# Mutating a minibinder against a PEP-CTERM protein

The target was a PEP-CTERM sorting domain-containing protein from Coelosphaeriaceae.

Target sequence: MTNLLANFIKYSTIGGATLMCLTLLSQPAQAILVTVNSTQYDVTAFNGNYNDNASKFATPANGGLMPWYGNQTLTEQFALAVYNLTPTNGGLADNNTLGVGPLFARASETFSSDRSSFLLVLTSSISINSVNSGYPVGQVVYYAPYSDSNASYAIATAVPWETDAVSVIGSTFLFAGGVWTKRKLAKPLNKD

Starting binder: MKRPYNLLERILYQQLKELFEYYKNGEIDEEVLMEVIDFFYEEFGLEPDTFEEIAEEAREEVEQ

Computed backbone of the complex, before any changes:
Amino acid sequence: MTNLLANFIKYSTIGGATLMCLTLLSQPAQAILVTVNSTQYDVTAFNGNYNDNASKFATPANGGLMPWYGNQTLTEQFALAVYNLTPTNGGLADNNTLGVGPLFARASETFSSDRSSFLLVLTSSISINSVNSGYPVGQVVYYAPYSDSNASYAIATAVPWETDAVSVIGSTFLFAGGVWTKRKLAKPLNKD
Amino acid sequence: MKRPYNLLERILYQQLKELFEYYKNGEIDEEVLMEVIDFFYEEFGLEPDTFEEIAEEAREEVEQ
């Protein structure tokens, strides 16, 4: 039967070992740390649509920023881990009109004819407002935004453990110096 | 709406309203519209009569 729709109603099941690493007090960048399956991730949210951001909608192995992409169970684990942070969703931008937190995209579905084409982004999120979402607060909600619809979408980057974190900080400093120089030289013309 | 929708039905109603708006605006054609409707039918798992009722109400709302 319809597997995706069956998940709309059931309460989320906590699977795997999830540990939270709360270092947000020293990091003003709206990134939050979550642990899923013994790996730490920096999770952020951006407001945009699929059409303008398509490269982000894939796993890192495929060049994207969504480690959960293609995996419904993992997507729900990330959504619940983020929801359980304090404040709710770690303060990441939510989707107020939908009554849910940031959307965790797991797939896309394309429909086409010789005259038109249409794309749905299949997502999971967690209800934060039962009036707007139609679900009890804390429940997994499935939503399929259209590819040109703006929403708050979650993305993540794996964080290396302590020794690698020191190495990443040093490399980021050297790389940022080079990137800053390129940005100054490649800055687009600013038009009024 | 003719009756209160439960939570799943309300999500479907809103999705179908947006879909019919795309069709009304000429952004998708009838072939794509029907394929997406069929996708929602399979994904929501509602009884056929219930799905049809919600879809008709969504269509009517957009066309008003």

All structures and binding effects here are model predictions, and experiments might show otherwise.

## 1. D29E

With D29E, predicted binding was weaker. D29, in a binder loop, had hydrogen-bonded to target S113 and S116, close to the like-charged D114. The mutant could not be placed confidently; glutamate's extra carbon may have spoiled the hydrogen-bond geometry.

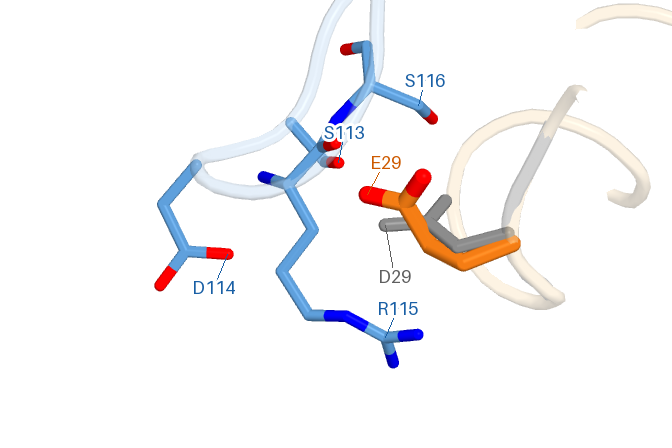
D29E on the parent's pose near target S113, D114 and S116, with the old side chain gray, the new one orange and target residues blue. Throughout, dashed lines are the polar contacts of just the one model drawn; the discussion ignores those that don't recur across predictions.

## 2. Q15L, Y22M, E31N, V36L

This mutant's predicted binding was far weaker. In binder helix 1, Q15 had hydrogen-bonded to target Y143 and the A144 backbone, and Y22 to target D148. In helix 2, E31 had touched target S113, and V36 target F111 and F118. Leucine and methionine cannot replace those polar groups, but the pose was uncertain and no single mutation could be blamed.

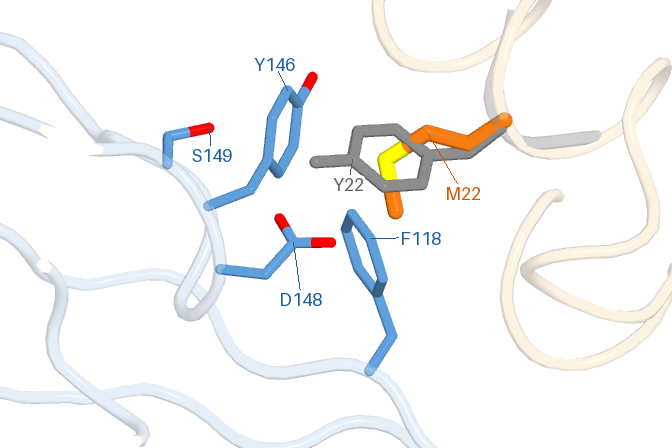
Y22M on the parent's pose, with target F118, Y146 and D148.

## 3. A55L

A55L left predicted binding essentially unchanged, so it was not kept. Neither side chain at this helix 3 position made lasting contact with the target.

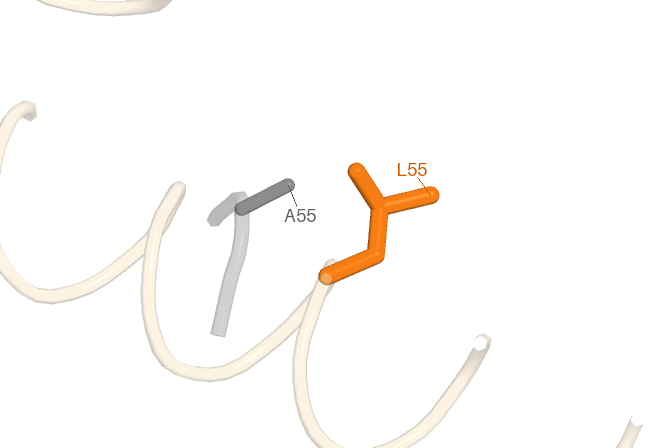
A55L, with no target residue near enough to draw.

## 4. L7S, Q15M, Y41D, E42Q

Together, these made predicted binding much weaker. Binder L7 had rested against target G134 and Y135, while Y41 and E42 only grazed the target. Losing L7's nonpolar bulk or Q15's amide could have mattered, though no reliable pose emerged to check either idea.

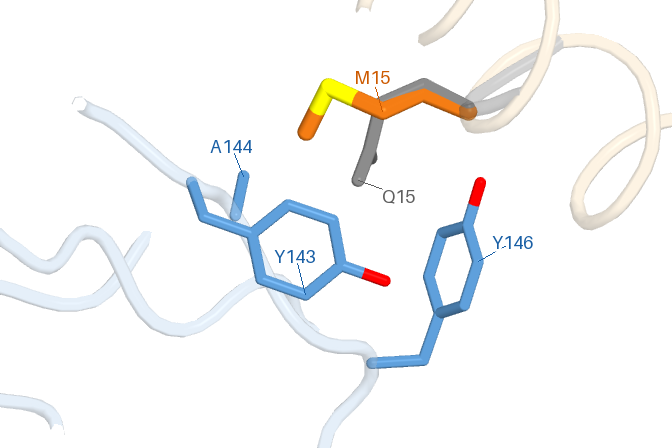
Q15M on the parent's pose, with target Y143, A144 and Y146.

## 5. L8F, E18W, E35R, F39Q

Predicted binding weakened with this set. Binder L8 had touched target I9, E18 had leaned on target Y146, and E35 was peripheral. F39 had covered target E109, F111, L120 and L122, a mostly nonpolar patch that may suit glutamine poorly. The mutant's pose was uncertain, leaving the cause open.

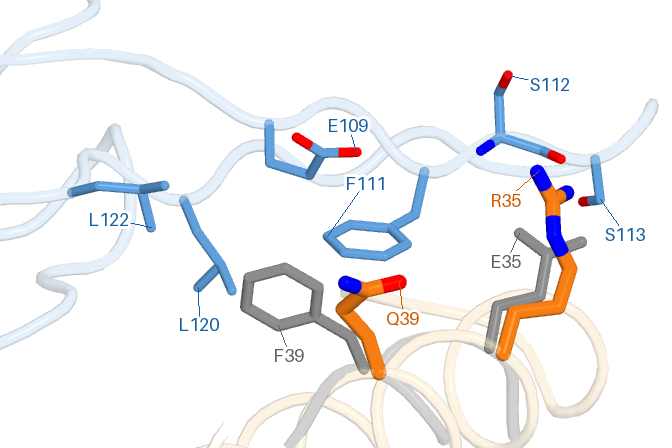
F39Q and E35R on the parent's pose, with target E109, F111, L120 and L122.

## 6. E18V, V36M, E42D, E43D

These mutations gave weaker predicted binding and no dependable pose. Valine shortened the binder side chain facing target Y146, and methionine lengthened the one facing target F111 and F118. Binder E43 had contacted target L4 and L5. Aspartate also favors helices less than glutamate does, but these effects could not be separated.

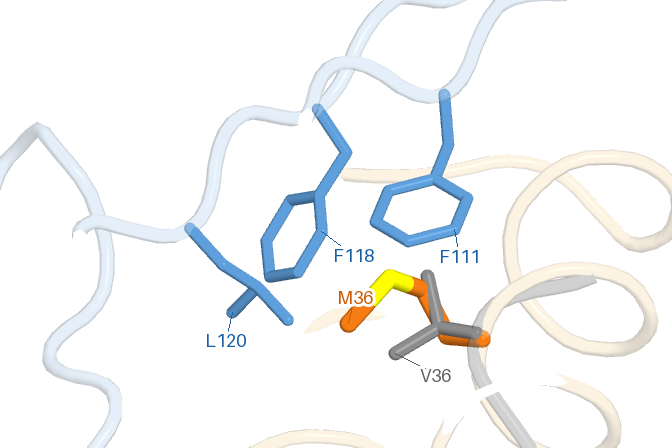
V36M on the parent's pose, with target F111, F118 and L120.

## 7. L8Q

L8Q made predicted binding far stronger, and this mutant became the parent. In helix 1, leucine had touched target I9; glutamine instead lay against target Y142 and hydrogen-bonded to its backbone. The binder shifted, bringing its N6 to target Y135 and its L7 to target S127 and V141, while the L7–G134 and V36–F118 contacts disappeared. An amide can satisfy a strand's exposed backbone as leucine cannot, which probably favored the new placement.

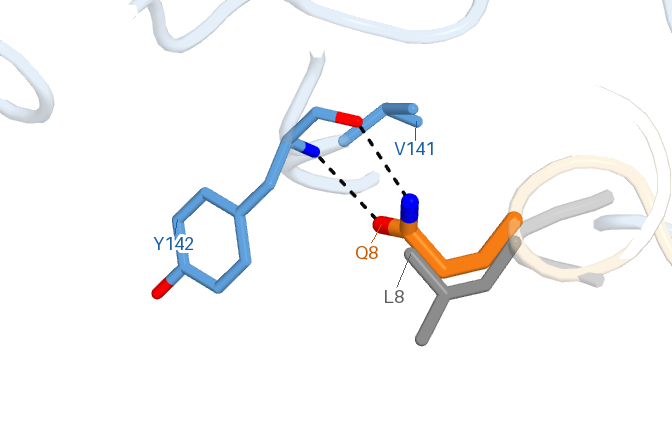
L8Q with target V141 and Y142, the old binder laid onto the new pose.

## 8. Q15N

Predicted binding was much weaker with Q15N. Glutamine had nestled against target Y143 and A144 and hydrogen-bonded to the A144 backbone. Asparagine kept only the bond from its own backbone to target Y146. The pose moved, and binder N6 and L7 left target Y135. In this parent, the shorter amide apparently could not hold the same arrangement.

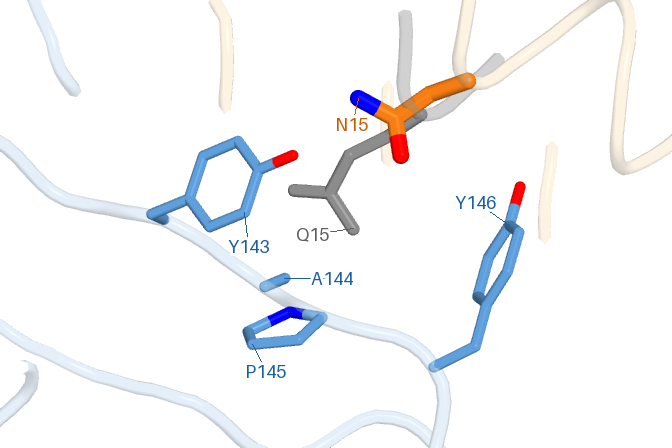
Q15N with target Y143, A144 and Y146.

## 9. F44Y

F44Y made no appreciable difference to predicted binding, and the parent stayed. At this helix 2 position, phenylalanine had only brushed target Y142; tyrosine also brushed Y143 and A144, without gaining a hydrogen bond. Binder L7 and Q8 lost packing against target V141 and Y142, respectively, at no evident cost.

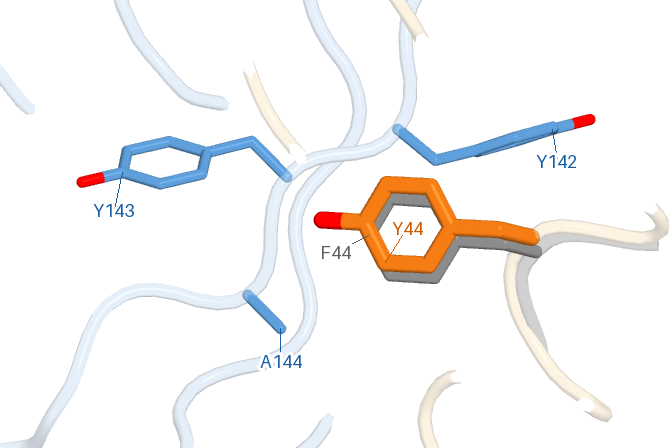
F44Y with target Y142, Y143 and A144.

## 10. Q15I

Q15I left predicted binding far weaker, with no trustworthy pose. Isoleucine is branched near the backbone and has no amide, so it presumably could not reproduce glutamine's fit against target Y143 and A144.

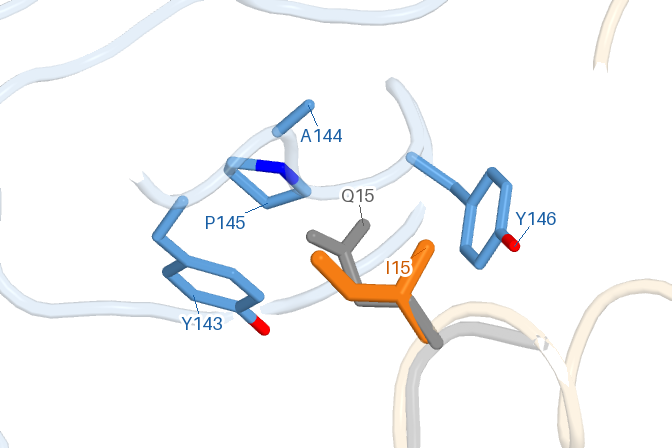
Q15I on the parent's pose, with target Y143, A144 and Y146.

## 11. R10V, E18L, L19M, E43D

This combination was much weaker in predicted binding. Binder R10 had been marginal, but E18 had touched target Y146, L19 had sat against target F118 and Y146, and E43 had formed a salt bridge with target R106. Disturbed packing around the aromatic rings was one possible cause, although the mutant's placement was unresolved.

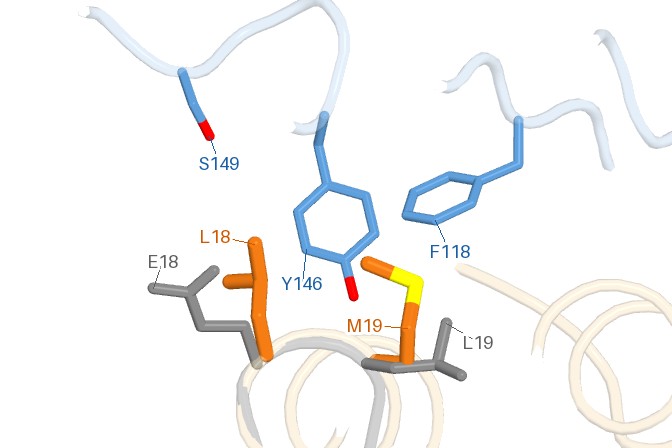
L19M and E18L on the parent's pose, with target F118 and Y146.

## 12. Y22R

Y22R strengthened predicted binding and was carried forward. Like tyrosine, arginine lay against target F118 and Y146, but it replaced the hydrogen bond to target D148 with a salt bridge. Its long chain and charged tip likely suited aromatic rings beside an acid. Elsewhere, binder V36 regained target F118 and F44 settled against target Y142, while L19 and F40 lost packing against target Y146.

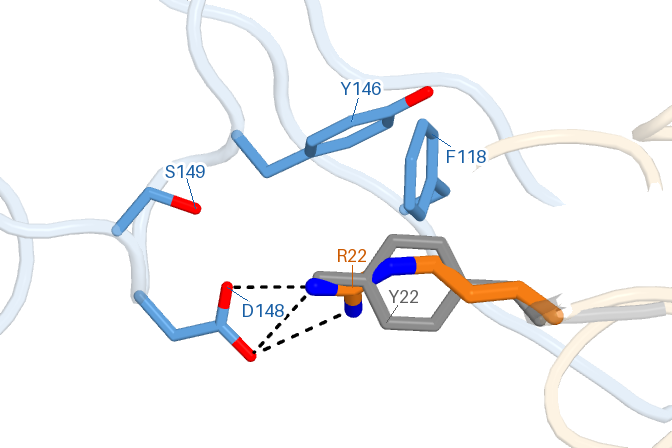
Y22R with target F118, Y146 and D148.

## 13. E27K

Predicted binding stayed about level with E27K, which was dropped. Both side chains at this binder loop position merely skimmed target S116, and reversing the charge produced no new interaction.

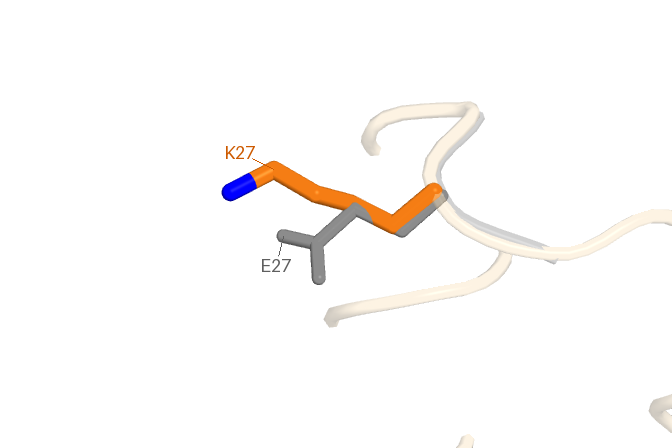
E27K, with no target residue within drawing distance.

## 14. E43L

E43L had little effect on predicted binding and was not retained. Leucine gave up the salt bridge to target R106, only grazing R106, Y142 and A144, while binder L19 regained packing against target Y146. Either the bridge contributed little or its loss was offset.

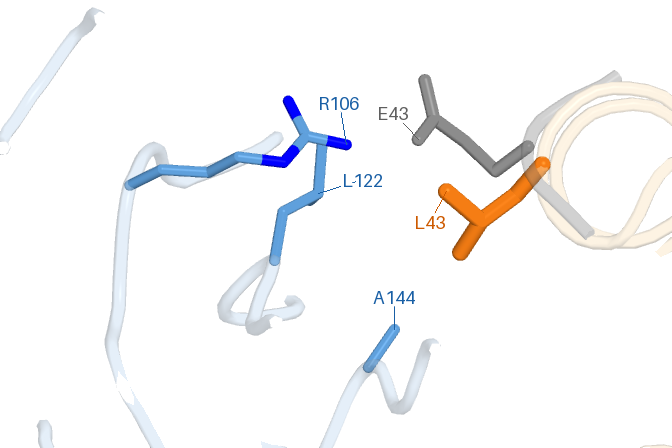
E43L with target R106, L122 and A144.

## 15. Q15M

With Q15M alone, predicted binding became far weaker. Methionine kept the backbone bond to target Y146 but lost glutamine's contacts with target Y143 and A144. The binder shifted, and its Q8 no longer hydrogen-bonded to target Y142. Similar length without an amide seemed insufficient.

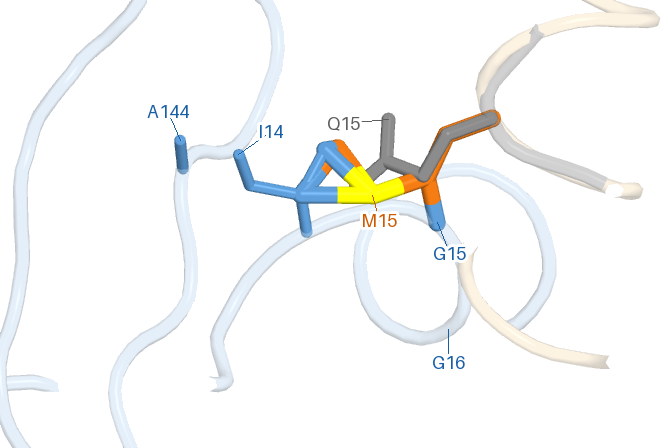
Q15M with target I14, G15, G16 and A144, the old binder laid onto the new pose.

## 16. I11L, Q15N, F39L, T50I

Predicted binding was stronger with this set, which became the new parent. Binder I11 had touched target Y143; leucine also reached L98 and V141. N15 preserved glutamine's contacts, including the hydrogen bond to the target A144 backbone. L39 kept target E109, F111 and L122 but lost L120, and binder E35 gained contact with F111. Position 50, in helix 3, stayed off the interface.

Q15N alone had greatly weakened predicted binding in an earlier parent, so its effect seemed to depend on context. L11 may have seated the helix within reach of the shorter amide, but no mutation could be credited individually.

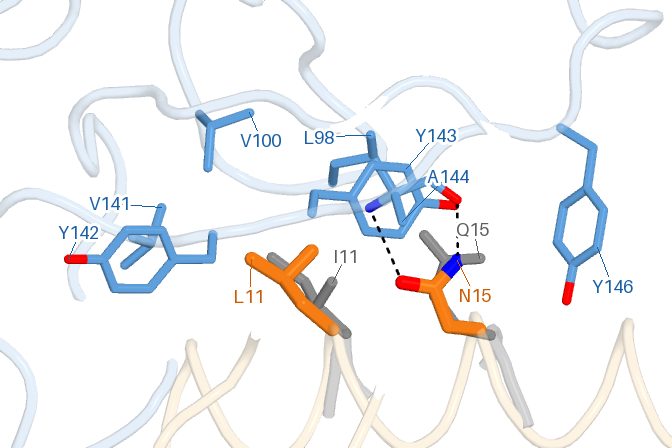
Q15N and I11L with target L98, V141, Y143, A144 and Y146.

## The final design

The best design carried L8Q, I11L, Q15N, Y22R, F39L and T50I. Its interface was confidently modelled, and its predicted binding was far stronger than at the start.

Final binder: MKRPYNLQERLLYQNLKELFERYKNGEIDEEVLMEVIDLFYEEFGLEPDIFEEIAEEAREEVEQ

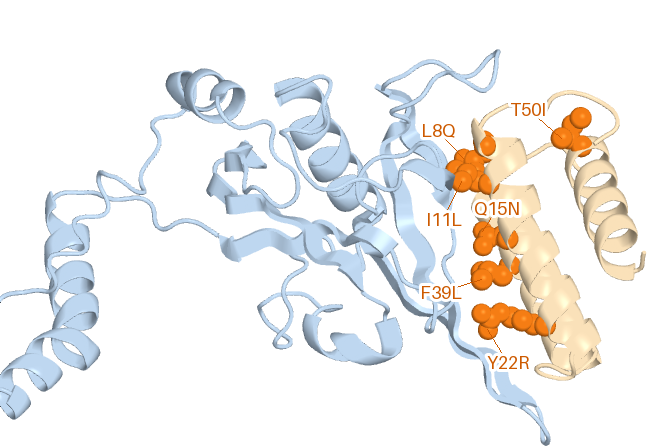
The final complex, with the target pale blue, the binder pale orange and the mutated side chains as orange spheres.

## What this target wants from a binder

The predictions favored amides at binder positions 8 and 15, hydrogen-bonding to the target backbone at Y142 and A144. Glutamine suited position 8; position 15 took glutamine or, with accompanying mutations, asparagine. At position 22 they favored arginine, lying along target F118 and Y146 and pairing with D148.

Nonpolar side chains carried much of the remaining interface, though their individual contributions were not isolated. Binder L7 and L11 flanked target V141, while L19, I28, V32, V36, L39 and F40 covered the surface formed by target F111, F118, L120 and L122.

The predictions argued against nonpolar replacements at binder position 15 and against lengthening D29, whose short acidic side chain bonded to target S113. The single mutations tried at binder positions 27, 43, 44 and 55 offered no clear gain.